The target is Thioesterase domain-containing protein.

Target sequence: MTEDALAYVQRRGLGALAEKMAIEMLEFTIERAVARMPVAGNTQPADLLHGGAYMVLGESLGSMSANLHAGEGRLAVGIEINASHTRSATSGYVTGVCTPIHLGRTLTTHEIAVTDDQGRHCSTIRITNLIKER

Starting minibinder: MKEFRIDLVREDPGDVREAKVVAFYIENENGTYDAVLFADYYRFRNGELREEHDEGTYGLHDIDSLDELIEIAPDLAESTLAQYR

Predicted starting complex, target first:
């Protein structure tokens, strides 16, 4: 269901905040989602990628992945996100790779590994979504 | 405030993993539930505690029924075990 899922995201979009931050979904299946985000426009006062920007990237990936698992008639609501930021990014793009840790009936947990353009690890993010009936 | 607990144990020879979840909850005036869930992880190798992780605190609002809340806690325990394989 990979083309259908990516086509769904292309049609629906990632929402206004992600669009303002220029986040782009590159791959999107239940087992793996990939998105990138530019450093430019998303920096803190010392011109490093803002620590909060990592969280928006991770939230976008995890929320969309959880909603794909939830399917029609249900929705995923984020209830917890945490991260360890271990390297600054100063230019170019960062790329987040989202994979599931747990895909349950009532909640999901995903991990997002974020790397810079040189493949260096910058952040590990985990997010938990609650699955609700509409 | 009321509470319930879920303990989920995975036993292999010489390797026991546990997820313990406790939920504290209240019923709102409109019949929904608010809750806070706590999850902890323990691993014993040959009877000795080798890992202990406080997985965290999870806030839930406007859960439609107690049955739904009771279903969420075991799922959180499964997620907890999955995080520390």
């Amino acid at each position: 269901m990979t083309e259908d899922a990516l086509a769904y995201v292309q049609r629906r979009g990632l929402g206004a905040l992600a669009e303002k931050m220029a986040i782009e979904m590159l791959e999107f299946t239940i087992e793996r989602a990939v998105a990138r985000m530019p450093v430019a426009g998303n920096t803190q006062p010392a011109d490093l990628l803002h620590g909060g920007a990592y969280m928006v990237l991770g939230e976008s990936l995890g929320s969309m992945s959880a909603n794909l698992h939830a399917g029609e008639g249900r929705l995923a609501v984020g209830i917890e996100i945490n991260a360890s930021h271990t390297r600054s990014a100063t230019s170019g793009y960062v790329t987040g790779v989202c994979t599931p840790i747990h895909l349950g009936r009532t909640l999901t947990t995903h991990e997002i590994a974020v790397t810079d353009d040189q493949g260096r690890h910058c952040s590990t993010i985990r997010i938990t979504n609650l699955i609700k009936e509409r | 405030m009321k509470e319930f607990r879920i303990d989920l144990v995975r036993e292999d020879p010489g390797d026991v993993r546990e997820a313990k979840v406790v939920a504290f909850y209240i019923e709102n005036e409109n019949g929904t539930y608010d809750a806070v869930l706590f999850a902890d992880y323990y691993r014993f190798r040959n009877g000795e505690l080798r890992e202990e992780h406080d997985e965290g605190t999870y806030g839930l609002h406007d859960i439609d029924s107690l049955d739904e809340l009771i279903e969420i806690a075991p799922d959180l325990a499964e997620s907890t075990l999955a995080q520390y394989r």

All structures and effects on binding described here are computed, not measured.

What happens when the binder takes four mutations: Tyr58 to Phe in strand 4, and Glu68 to Tyr, Ile72 to Val and Gln83 to Ile in its helix?

Prediction: Binding is predicted to improve, and this variant becomes the template, the design that further mutations build on. The starting binder has no reliable placement on the target, but now Phe58 rests against target Ile79, Glu80 and Thr128. Tyr68 and Val72 meet target Thr106 and Leu130, with Tyr68 also hydrogen-bonding to the backbone of target Ile131. Ile83 lies against target Ile101, Thr109 and Arg126. Added hydrophobic surface plausibly helps, though no single mutation can take the credit.

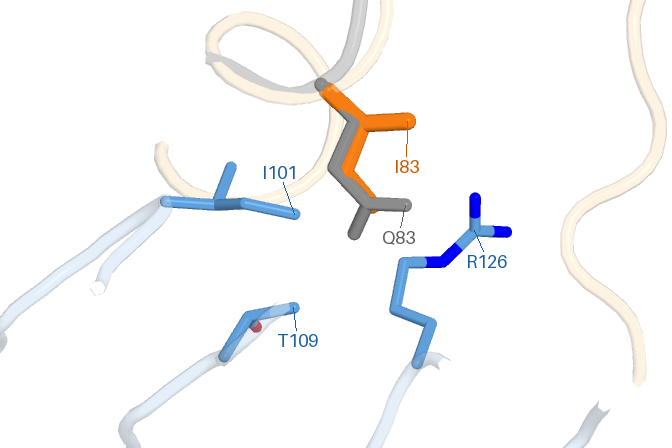
Gln83 to Ile, with the old side chain in gray, the new in orange, and target Ile101, Thr109 and Arg126 in blue. Here and below, any dashes link polar atoms that lie close in one sampled model; the description keeps to bonds found in a majority of the models.

How does the binder respond to Glu11 to Pro in strand 1 and Asn46 to Asp in a loop?

Prediction: The pair is predicted to impair binding severely, so the template stays. Neither original residue touches the target consistently, yet the variant has no dependable docking position. The contacts do not explain this.

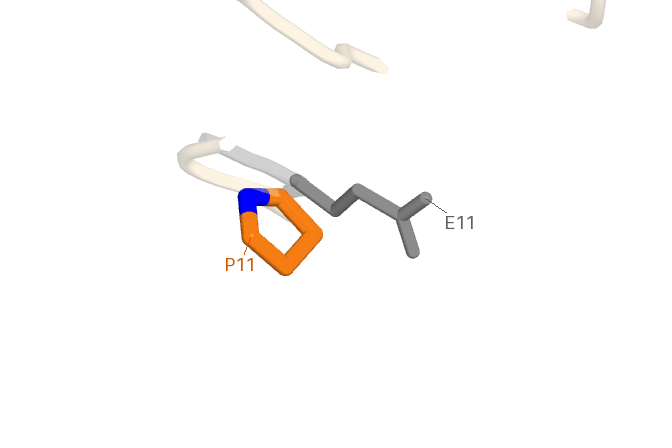
Glu11 to Pro, with no target residue near enough to show.

What about Leu60 to Val in strand 4, together with Tyr68 to Arg?

Prediction: This variant is predicted to be highly damaging and is dropped. It cannot be placed with confidence, whereas the template holds both residues against target Leu130. Arginine replaces an aromatic ring with a positive charge near target Arg105, so repulsion may contribute.

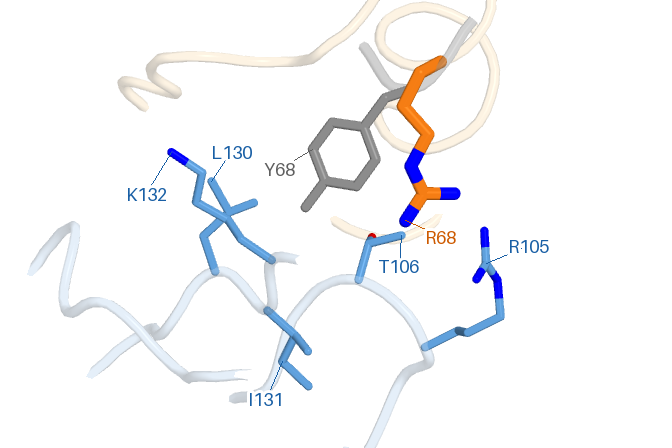
Tyr68 to Arg, overlaid on the template's pose beside target Arg105, Thr106, Leu130 and Ile131.

What comes of three helix mutations, Tyr68 to Thr, Glu71 to Ser and Glu78 to Trp?

Prediction: They are predicted to impair binding greatly, and the template is unchanged. No convincing complex emerges. Threonine is probably too short to reproduce tyrosine's bond to target Ile131, and serine cannot keep Glu71's salt bridge with target Arg105. Tryptophan adds bulk where Glu78 only grazes target His102.

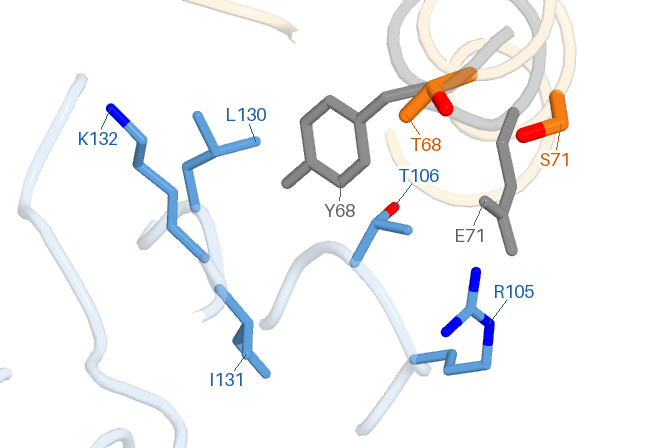
Tyr68 to Thr and Glu71 to Ser, overlaid on the template's pose near target Arg105, Thr106, Leu130 and Ile131.

Suppose the helix instead takes Glu71 to Leu, Asp75 to Ser and Ser79 to Ala?

Prediction: These are predicted to be very damaging and are discarded, with the binder's placement now uncertain. In the template, Asp75 hydrogen-bonds to target His102 and Thr106 and to the target backbone from Arg105 to Leu107. A carboxylate can accept several such bonds at once, which serine is unlikely to match. The variant also removes the Ser79 hydroxyl that bonds to target Thr109 and the Glu71 charge that pairs with target Arg105.

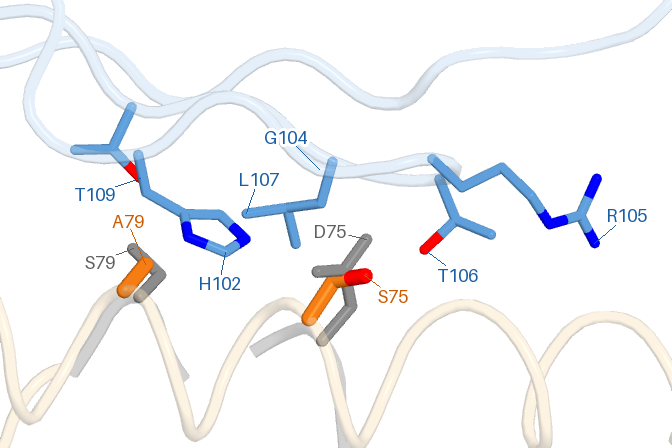
Asp75 to Ser and Ser79 to Ala, overlaid on the template's pose with target His102, Gly104 through Leu107, and Thr109.

How do Phe58 to His, Leu60 to Phe and Glu71 to Trp fare?

Prediction: Binding is predicted to be sharply impaired, so the template stands. The variant finds no clear bound arrangement. Histidine is more polar than the phenylalanine lying on target Ile79 and Thr128, a ring at binder position 60 may crowd target Leu130, and tryptophan forfeits the salt bridge to target Arg105.

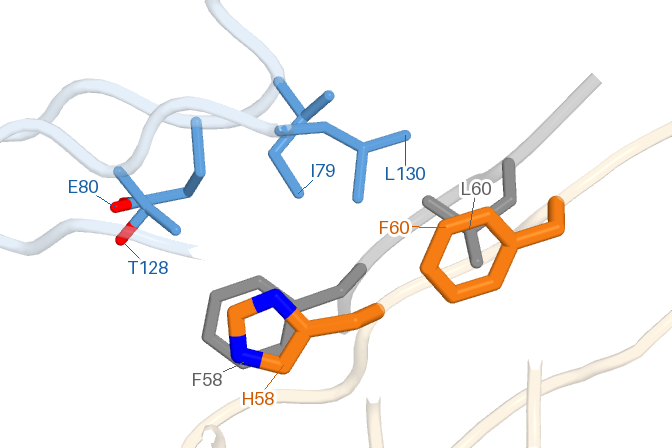
Phe58 to His and Leu60 to Phe, with target Ile79, Glu80, Thr128 and Leu130.

What is the effect of Gly59 to Ala and Leu60 to Ile in strand 4, plus Tyr68 to Ala and Glu78 to Thr?

Prediction: The set is predicted to be severely damaging and is not kept. Its docking is unreliable. In the template, Gly59 and Glu78 only brush the target, and isoleucine preserves the hydrophobic character of Leu60. Losing Tyr68's packing and hydrogen bond is therefore a reasonable suspect, though it is not tested alone.

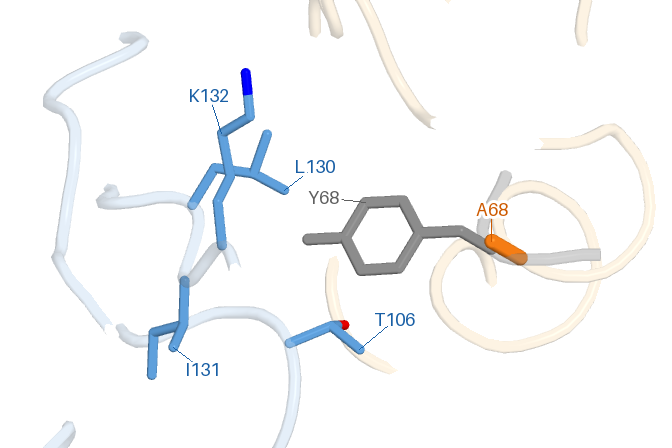
Tyr68 to Ala, overlaid on the template's pose near target Thr106, Leu130, Ile131 and Lys132.

Where do Glu55 to Trp and Leu60 to Tyr in strand 4 lead when combined with Ser79 to Val?

Prediction: Together they are predicted to impair binding heavily, and the template remains. No trustworthy placement is found. Tryptophan cannot replace Glu55's salt bridge with target Arg126, and tyrosine may be too bulky beside target Leu130. Valine puts a branched, nonpolar group where Ser79 fits against target His102 and bonds to target Thr109.

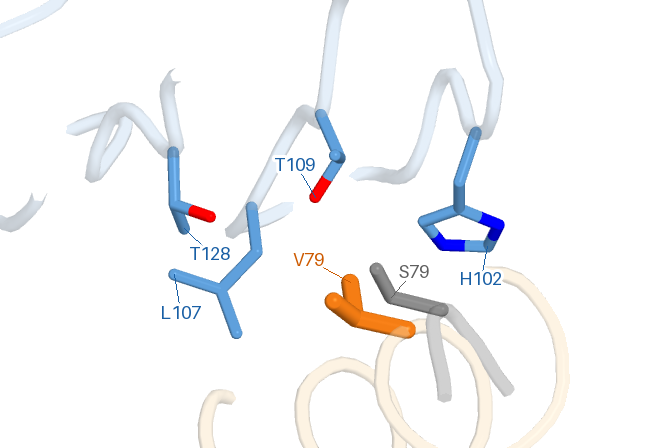
Ser79 to Val, with target His102, Leu107, Thr109 and Thr128.

What if Leu60 to Val comes with the helix mutations Asp67 to Ala and Pro74 to Glu?

Prediction: This combination is predicted to be advantageous and becomes the template. Val60 keeps leucine's contact with target Leu130, while binder positions 67 and 74 stay out of steady contact. New hydrogen bonds run from the binder's backbone at His61 and Glu71 to target Lys132 and Thr106, respectively. Removing a proline may let the helix settle more regularly. The result also suggests that Arg68 is the main problem in the earlier Val60 variant.

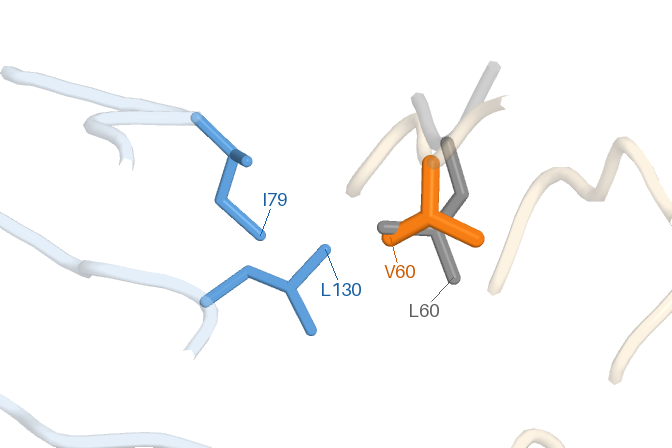
Leu60 to Val, with target Ile79 and Leu130.

What do His61 to Tyr in strand 4 and Glu78 to Ala in the helix do?

Prediction: They are predicted to improve binding, and both enter the template. Tyr61 retains the bond to target Lys132, which uses the binder's backbone. Ala78 only skims target His102, where Glu78 packs in the preceding template. These contacts offer no clear reason for the gain, although alanine generally suits a helix.

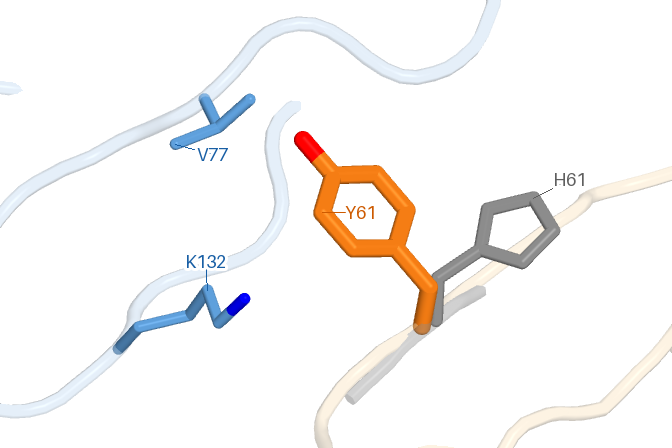
His61 to Tyr, with target Val77 and Lys132.

How does a variant with Val60 to Met, Tyr68 to Leu, Glu71 to Phe and Ala82 to Leu compare?

Prediction: It is predicted to be strongly damaging and is set aside, having no well-defined position on the target. Leu68 cannot make tyrosine's hydrogen bond to target Ile131, nor Phe71 the salt bridge to target Arg105. Larger side chains may also fit poorly where Val60 meets target Leu130 and where Ala82, late in the helix, meets target Ile101.

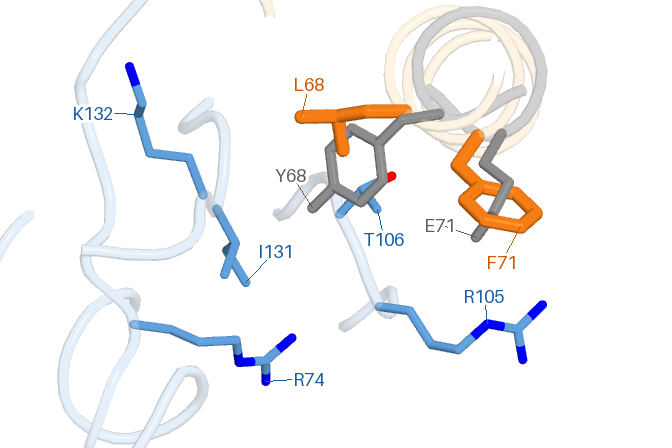
Tyr68 to Leu and Glu71 to Phe, with target Arg74, Arg105, Thr106, Ile131 and Lys132.

What follows from Glu71 to Gly and Leu76 to Val, both in the helix?

Prediction: The two are predicted to impair binding, leaving the template as it is. Gly71 bonds through its backbone to target Thr106 but has no side chain for target Arg105. The shorter Val76 hardly reaches target Leu107, which Leu76 sits against. Elsewhere, binder Phe58 loses contact with target Glu80, and binder Ile83 with target Ile101.

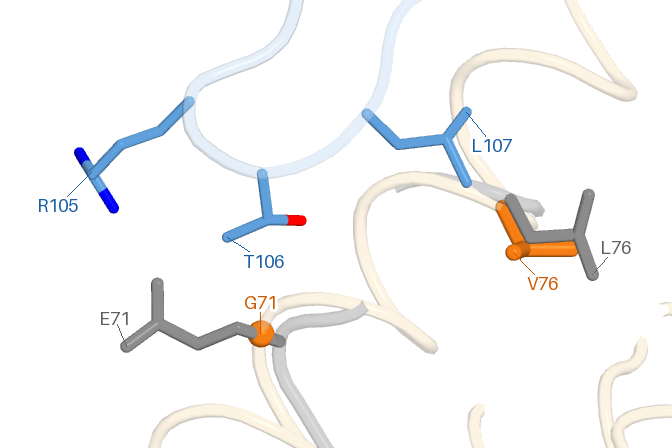
Glu71 to Gly and Leu76 to Val, with target Arg105, Thr106 and Leu107.

And Asp34 to Asn in strand 3, with Asp62 to Glu in strand 4?

Prediction: The pair is predicted to be tolerated, with binding about unchanged, and is not carried forward. Binder position 34 has no lasting target contact either way. Glu62 makes a backbone hydrogen bond to target Lys132, which Asp62 only grazes, but this brings no evident net benefit.

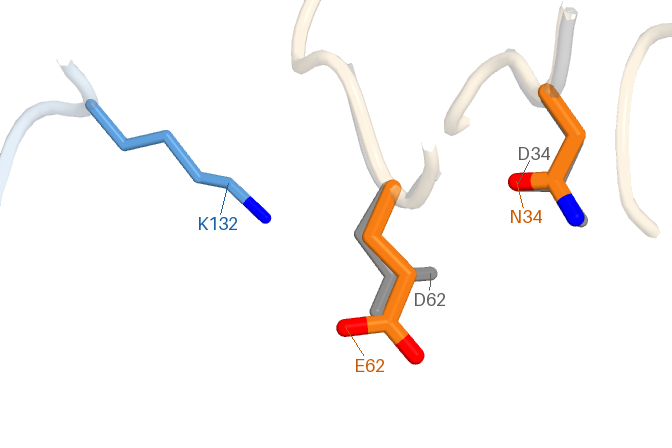
Asp62 to Glu and Asp34 to Asn, with target Lys132.

What happens with Glu11 to Pro, Asp15 to Ile in strand 2, and Tyr68 to Lys?

Prediction: Binding is predicted to be impaired, so the template holds. Binder positions 11 and 15 make no steady contact before or after. Lys68 gives up tyrosine's contacts with target Thr106 and Ile131 and puts a positive charge close to target Arg105, a likely source of repulsion.

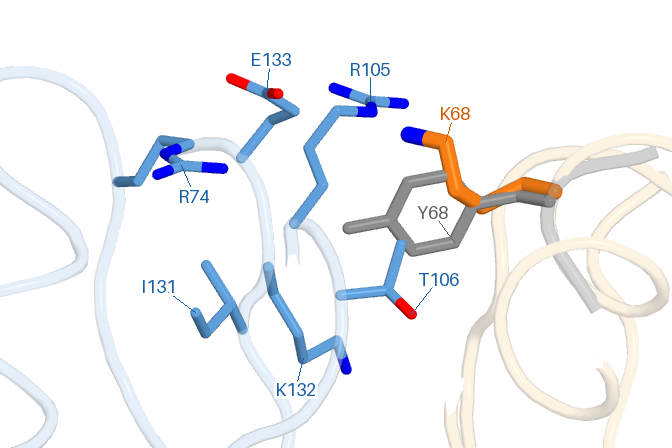
Tyr68 to Lys, with target Arg74, Arg105, Thr106 and Ile131 through Glu133.

How do Pro13 to Gly in a loop, Phe24 to Glu in strand 2 and Gly59 to His play out?

Prediction: The trio is predicted to be advantageous and joins the template. Binder positions 13 and 24 remain without steady contacts, and His59, like the glycine it replaces, only brushes target Ile79. Binder Tyr68 gains a hydrogen bond to target Arg74, so the benefit may be indirect.

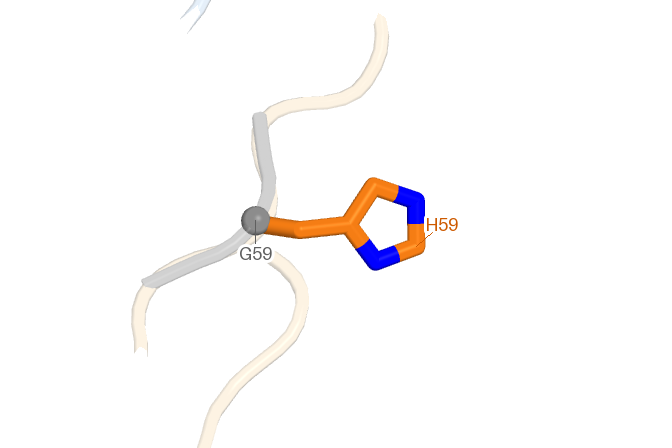
Gly59 to His, with no target residue near enough to show.

What results from Thr57 to Ile in strand 4, with Tyr68 to Glu, Val72 to Ile and Ile83 to Gln?

Prediction: This variant, which restores three starting residues, is predicted to impair binding greatly and is rejected. Glu68 keeps none of tyrosine's contacts with target Arg74, Thr106 and Ile131, and binder Glu71 loses its backbone bond to target Thr106. Ile57 gains a faint touch on target Glu80, and Ile72 still meets target Leu130. Gln83 loses target Thr109 but stays against target Ile101 and Arg126, hydrogen-bonding to the latter. Binder position 68 shows the clearest loss, though the others may contribute.

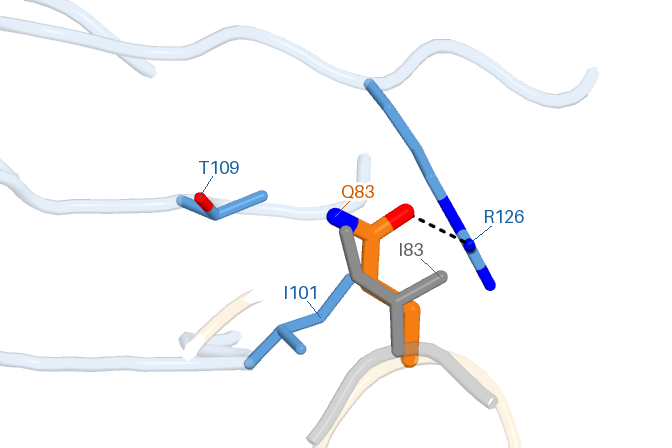
Ile83 to Gln, with target Ile101, Thr109 and Arg126.

The best design overall is the template completed by Pro13 to Gly, Phe24 to Glu and Gly59 to His. It also inherits Phe58, Val60, Tyr61, Ala67, Tyr68, Val72, Glu74, Ala78 and Ile83. Its interface is confidently modelled, and it is predicted to bind far better than the starting binder.

Final sequence: MKEFRIDLVREDGGDVREAKVVAEYIENENGTYDAVLFADYYRFRNGELREEHDEGTFHVYDIDSLAYLIEVAEDLAASTLAIYR

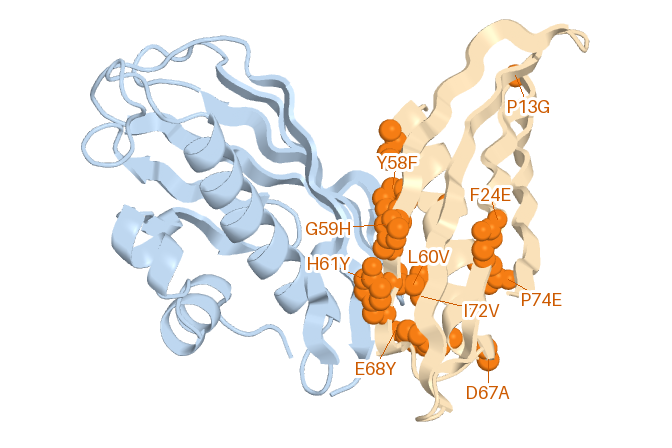
The final complex, with the target in pale blue, the binder in pale orange, and side chains that differ from the start as orange spheres.

For this target, the predictions favor a helix and a strand that combine hydrophobic packing with well-placed polar groups. On the helix, they favor Asp75 to hydrogen-bond with the target loop around Arg105 and Thr106, an acidic Glu71 to pair with target Arg105, and the small hydroxyl of Ser79 for target Thr109. Tyr68 supplies both a ring for packing and hydrogen bonds to target Arg74 and Ile131. Nonpolar side chains complete this face: Val72 on target Leu130, Leu76 on target Leu107, and Ala82 and Ile83 around target Ile101.

On strand 4, the favored residues are an acidic Glu55 opposite target Arg126, an aromatic Phe58 over target Ile79 and Thr128, and a compact Val60 against target Leu130, with the backbone of Tyr61 bonding to target Lys132.

The predictions argue against replacing binder Tyr68, putting positive charge near target Arg105, removing the binder's acids at 55, 71 and 75 or its hydroxyl at 79, shortening Leu76, and adding bulk at 60. Because every variant changes several residues, these preferences are inferred from combinations, with the most consistent support for keeping Tyr68 and Glu71.